# Side-chain edits in a nanobody against a Babeliales RNA-binding protein

The target was an RNA-binding protein from Candidatus Babeliales, or possibly one domain of it. The site comprised a helical surface and its adjoining loops.

Target sequence: MKIYVGNLTADTMESALIRKFERFGQVVSVKIIKSGGKSQGYAIVDMPNDIEAQAAITGLDRLEFNGCWWSVKQARF

Starting nanobody (VHH, 124 residues): QVQLQESGGGLVQTGGSLRLSCKASGRMSGARIVAWSRQAPGKQREFVASIMNSDGSTYYSGSVKGRFTVSRDNAKETVYLQMNDLKPEDSAVYYCAAVFRVYTRPGSYSKEYWGRGTQVTVSS

Predicted structure:
Amino acid sequence: MKIYVGNLTADTMESALIRKFERFGQVVSVKIIKSGGKSQGYAIVDMPNDIEAQAAITGLDRLEFNGCWWSVKQARF
Amino acid sequence: QVQLQESGGGLVQTGGSLRLSCKASGRMSGARIVAWSRQAPGKQREFVASIMNSDGSTYYSGSVKGRFTVSRDNAKETVYLQMNDLKPEDSAVYYCAAVFRVYTRPGSYSKEYWGRGTQVTVSS
């Protein structure tokens, strides 16, 4: 499952996303989306197991990180 | 190999309660996560609730939060779903699943096992 993680601060590192998502299961990729070298304030996380992914979405949605609340949902692509 | 069997479904009136059980033929304690999902006729299967083996953390869909409680009894190899304040919209076949980490050379993957489901029908 591809997971959208929005409302990221500019200082959010991919390693922080990996650490938070890996407690729920296997993470095969994390990519903070940039345009012209600037963070777009969101990332795409790939978790191949849907049960693990759904637990991560529910557990991390509205997580407060660096003073912002993450928006976590299934990506629509 | 793990085989899962749901039980405790049935017919209940609106506002009533049911407790579902998910019993494993193998060791449920080895699962990383156990989850409940449900499917109503003509609808996609949806996530209901889950419990993590590592710390016992529980997670709920918005539609059931505050009404349903997932719990685990390792001694009985059983996971429960307590369903309170049932509504007609909760009518569905309820499935349990257990997810295990399978280690291989050179890596690992997640393996999931599903039960056959138990029918819950909530009457008006």

All structures and outcomes were computed, and none was tested experimentally. Numbering is sequential along each chain rather than by an antibody scheme. Edits refer to the binder, and each round was compared with the working design, the best obtained up to then.

## Round 1: V99F and Y109W

Against the target, the V99F/Y109W form was predicted to perform far worse than the starting design. In CDR3, F99 kept valine's contacts with target I51 and E52 and reached N49, while W109 settled against target Q26. Binder R32 lost its salt bridge to target E52, suggesting that the added bulk disturbed neighbouring interactions.

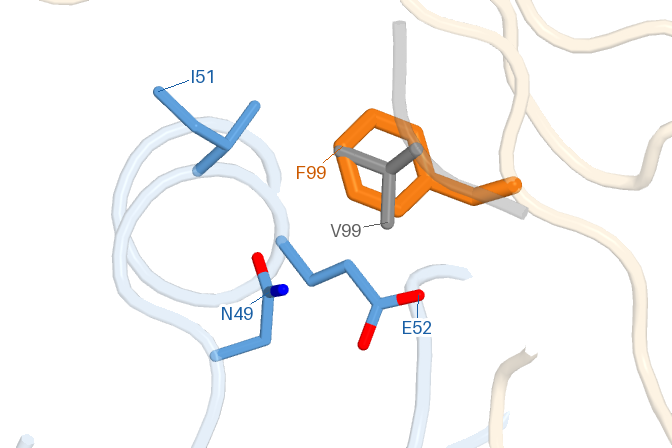
V99F beside target N49, I51 and E52, with the old side chain gray, the new one orange and target residues blue. Only one of the repeated predictions is pictured each time, with dashes for its possible hydrogen bonds; some don't hold up in repeat predictions, and the text doesn't count them.

## Round 2: E112S

Predicted affinity for the E112S variant went up, and it became the working design. The CDR3 glutamate had rested against target I51, whereas serine hydrogen-bonded to target N49. Binder S110 also gained a backbone hydrogen bond to target Q26. A small, neutral side chain probably suited a spot near both a hydrophobic residue and the acidic target D50.

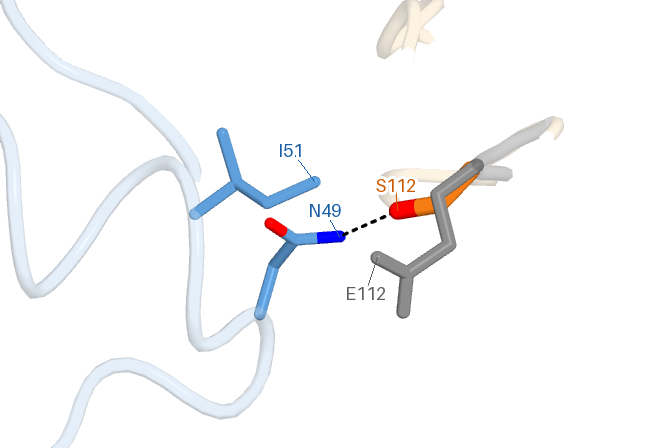
E112S with target N49 and I51.

## Round 3: M52F and S108G

With M52F and S108G in place, modelled binding stayed about level, and neither edit was kept. In CDR2, F52 retained methionine's contact with target F24 and added A55. In CDR3, G108 lost the backbone hydrogen bond to target Q26. The effects may have been small or offsetting.

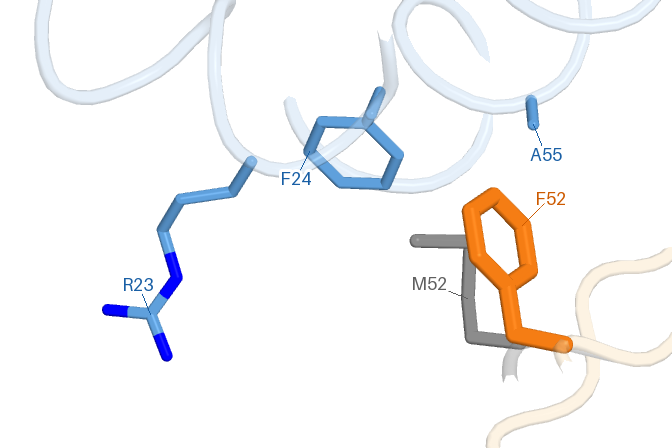
M52F with target R23, F24 and A55.

## Round 4: R32D and F100R

Compared with the working design, the binder carrying R32D and F100R showed a predicted loss of affinity. R32, in CDR1, had lain against target G25 and formed a salt bridge with target E52, and aspartate did neither. CDR3 position 100 made no lasting contact before or after, so the charge reversal at 32 was the likelier cause.

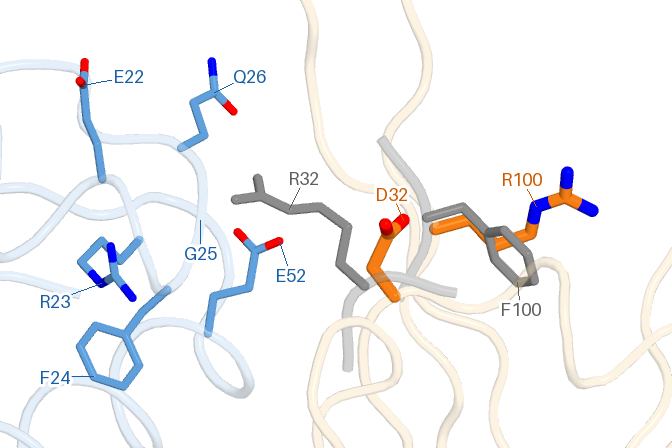
R32D and F100R with target residues including G25 and E52.

## Round 5: S108K and S112K

The S108K/S112K form was computed to perform far worse than the working design. K108 preserved the backbone hydrogen bond to target Q26. K112 traded the hydrogen bond to target N49 for a salt bridge with D50 and contact with I51. Like the original glutamate, lysine may have been too long here, although its effect was not isolated.

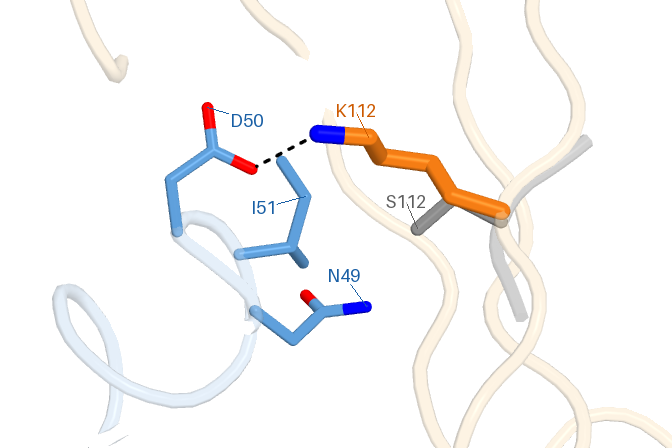
S112K with target N49, D50 and I51.

## Round 6: S110T

Predicted affinity for the S110T variant went down. This CDR3 serine had hydrogen-bonded to target E52 and, through its backbone, to Q26. Threonine lost both bonds, though it stayed against target N49 and formed one there. Its branching methyl group plausibly forced a less favorable fit.

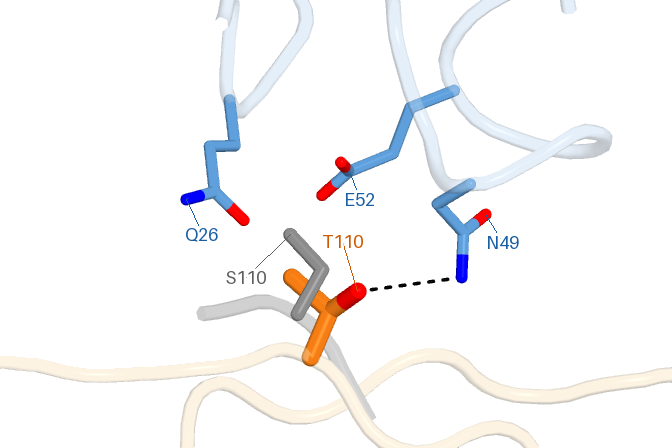
S110T with target Q26, N49 and E52.

## Round 7: V99P and Y109D

With V99P and Y109D in place, expected binding fell sharply. P99 still met target I51 and E52, and D109, like tyrosine, only grazed target Q26. Binder S110, however, lost contacts with target Q26 and N49. Proline's constrained backbone or the loss of the aromatic ring may have reshaped CDR3.

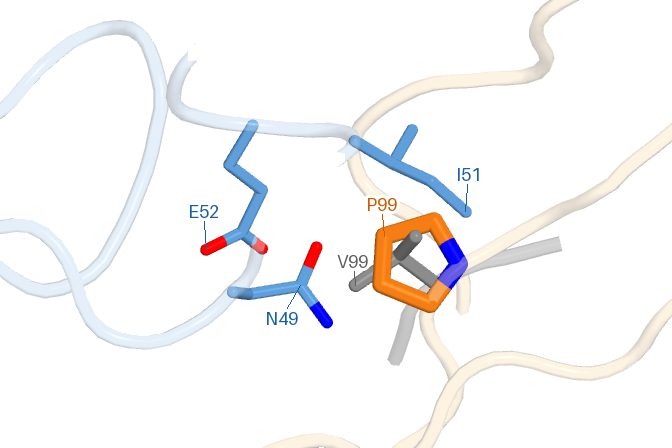
V99P with target N49, I51 and E52.

## Round 8: A97V and R101I

The binder carrying the CDR3 edits A97V and R101I showed essentially no change in predicted affinity and was not retained. Valine pressed against target I51, which alanine had only brushed, but binder I33 lost its contact with that residue. Position 101 stayed disengaged. One hydrophobic contact seemed simply to replace another.

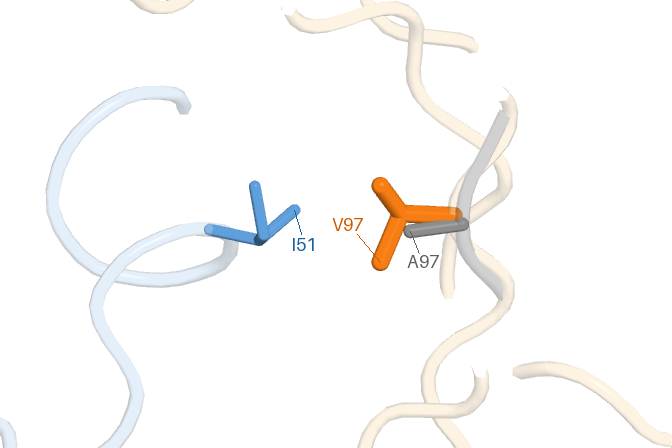
A97V with target I51.

## Round 9: I33R and M52E

Against the target, the I33R/M52E form was predicted to perform far worse than the working design. CDR1 position 33 moved from target I51 and E52 to A55, and position 52 left target F24, scarcely reaching R23. The salt bridge from binder R32 also disappeared. Charged side chains were probably poor partners for these hydrophobic surfaces.

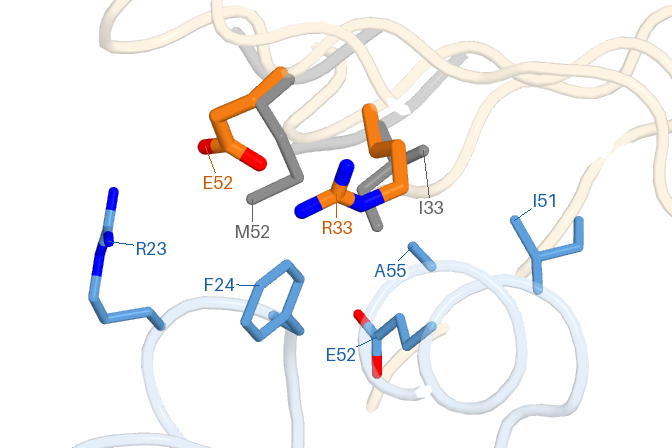
I33R and M52E with target R23, F24, I51, E52 and A55.

## Round 10: Y59D and S112A

Computed affinity for the Y59D/S112A variant went down steeply. The CDR2 tyrosine had covered target F24, T58 and G59, and S112 had hydrogen-bonded to target N49. The variant could not be placed reliably on the target, so its contacts offered no explanation. A charge beside target F24 and the missing serine hydroxyl were both possible causes.

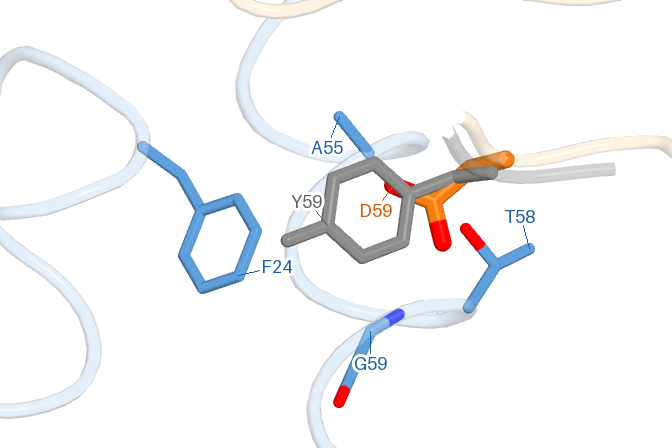
Y59D with target F24, A55, T58 and G59.

## Round 11: I33F and Y59L

With I33F and Y59L in place, predicted binding fell. F33 met target I51 and E52, as isoleucine had. L59 kept target T58 and G59 but exchanged F24 for A55, and binder M52 also withdrew from target F24. Uncovering that aromatic ring may have been costly.

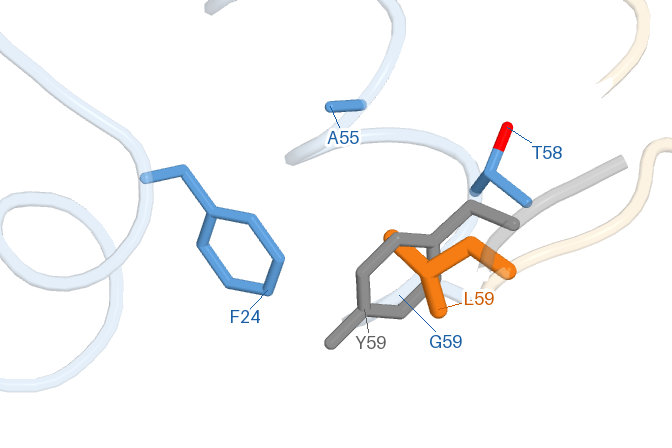
Y59L with target F24, A55, T58 and G59.

## Round 12: V99I and Y109F

Relative to the working design, the binder carrying V99I and Y109F showed a modelled loss of affinity. Both residues kept their predecessors' contacts, but binder I33 parted from target I51 and binder S110 lost its bond to target Q26. Similar losses had been tolerated in round 8, so the contacts did not explain the result.

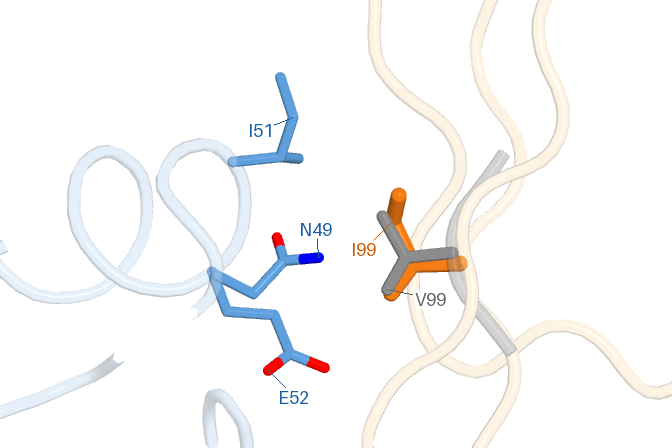
V99I with target N49, I51 and E52.

## Round 13: Y59L and S108G

The Y59L/S108G form was predicted to perform on a par with the working design, which was left unchanged. Here L59 touched target F24, A55 and G59, and G108 maintained the backbone hydrogen bond to target Q26. Binder M52 again left target F24, but leucine covered it. Tyrosine thus appeared replaceable, pointing to I33F as a possible liability in round 11.

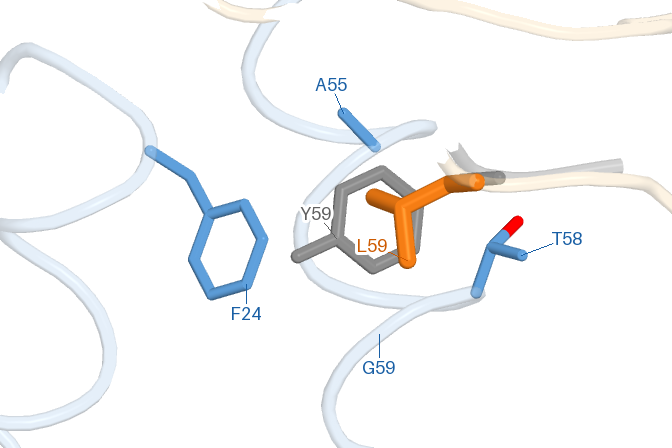
Y59L with target F24, A55, T58 and G59.

## Round 14: S110D

Predicted affinity for the S110D variant stayed about the same, and the edit was not adopted in this round. D110 made backbone hydrogen bonds to target Q26 and N49, while binder S57 and Y59 gained hydrogen bonds to target R23. These gains may have been offset by replacing serine's bond to target E52 with a nearby like charge.

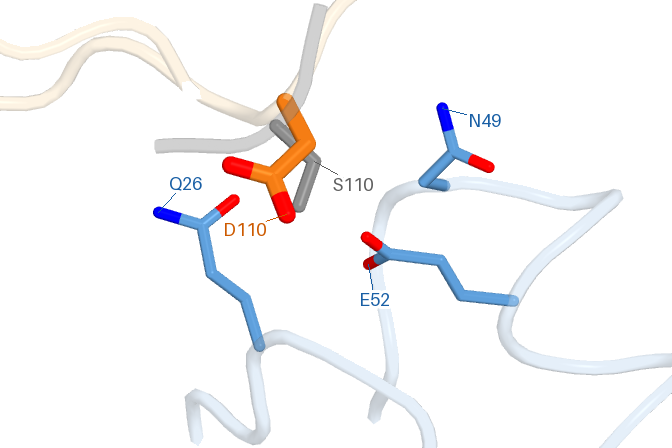
S110D with target Q26, N49 and E52.

## Round 15: S57G and Y59Q

With the CDR2 edits S57G and Y59Q in place, computed binding rose, and both entered the working design. Glycine skimmed target R23, where serine had made no stable contact. Glutamine kept target F24 and T58 but released G59. Binder M52 reached target R23 and framework F47 reached target A55, although binder I33 left target I51. The smaller residues may have let this face sit closer, but neither was tested alone.

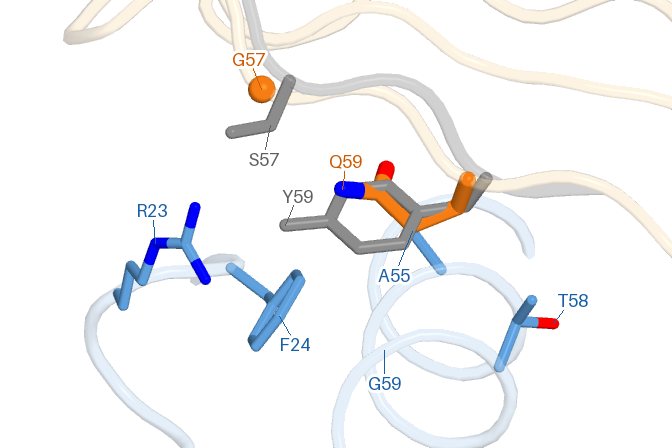
Y59Q and S57G with target R23, F24, A55, T58 and G59.

## Round 16: R32H and V99Y

Compared with the working design, the binder carrying R32H and V99Y showed a large predicted loss of affinity. No dependable binding arrangement emerged, leaving the cause uncertain. Histidine, shorter and mostly neutral, would poorly replace arginine's salt bridge to target E52, and tyrosine may have crowded valine's place against target I51 and E52.

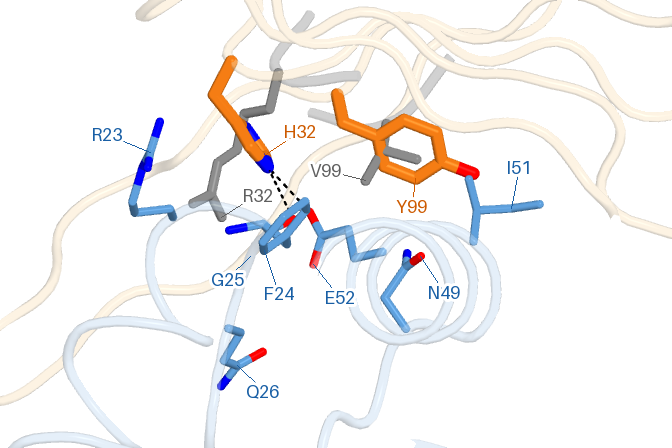
R32H and V99Y with target residues including G25, I51 and E52.

## Round 17: S108H and S110D

Against the target, the S108H/S110D form was predicted to perform better than the working design, and both edits were kept. H108 retained the backbone hydrogen bond to target Q26. D110 gave up serine's bond to target E52 and sat near that like charge, but hydrogen-bonded to the target Q26 backbone and, through its own backbone, to target N49. Binder A97 also closed on target I51. Since S110D alone had been neutral, histidine may have contributed, though CDR2 had changed in the meantime.

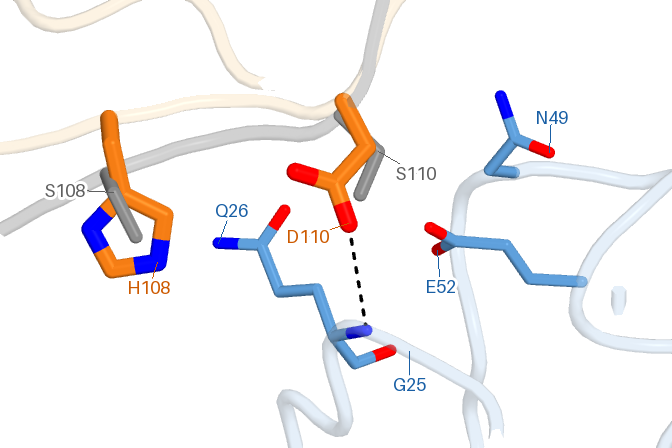
S110D and S108H with target G25, Q26, N49 and E52.

## The final design and what the target favors

The best design carried S57G, Y59Q, S108H, S110D and E112S. It was predicted to bind far better than the starting nanobody, with a confidently modelled interface.

Final sequence: QVQLQESGGGLVQTGGSLRLSCKASGRMSGARIVAWSRQAPGKQREFVASIMNSDGGTQYSGSVKGRFTVSRDNAKETVYLQMNDLKPEDSAVYYCAAVFRVYTRPGHYDKSYWGRGTQVTVSS

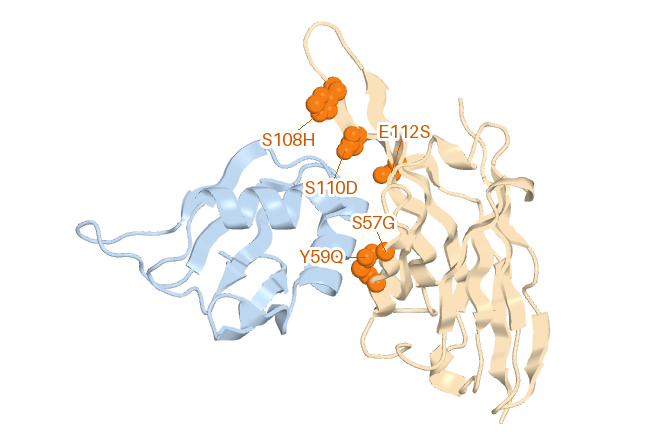
The final complex, with the target pale blue, the binder pale orange and side chains that differ from the start as orange spheres.

The predictions favored a nonpolar core, with binder A97, V99 and W114 around target I51, binder F47 on target Q54, A55 and T58, and binder M52 and Q59 on target F24. Uncharged side chains appeared to suit positions 52 and 59, and glycine at 57 accompanied the gain from Q59. Salt bridges joined binder R32 to target E52 and binder D55 to target R23.

Along the target loops, the predictions favored hydrogen bonds to Q26 and N49. Serine at binder 112 was the only improvement isolated by a single edit. Position 110 accepted serine or aspartate, and position 108 bonded through its backbone, with histidine in the best combination.

Threonine at 110 was disfavored on its own. On the weaker evidence of paired edits, the predictions also argued against replacing binder R32, I33, V99 or Y109, and against charges at 52, 59 or 112.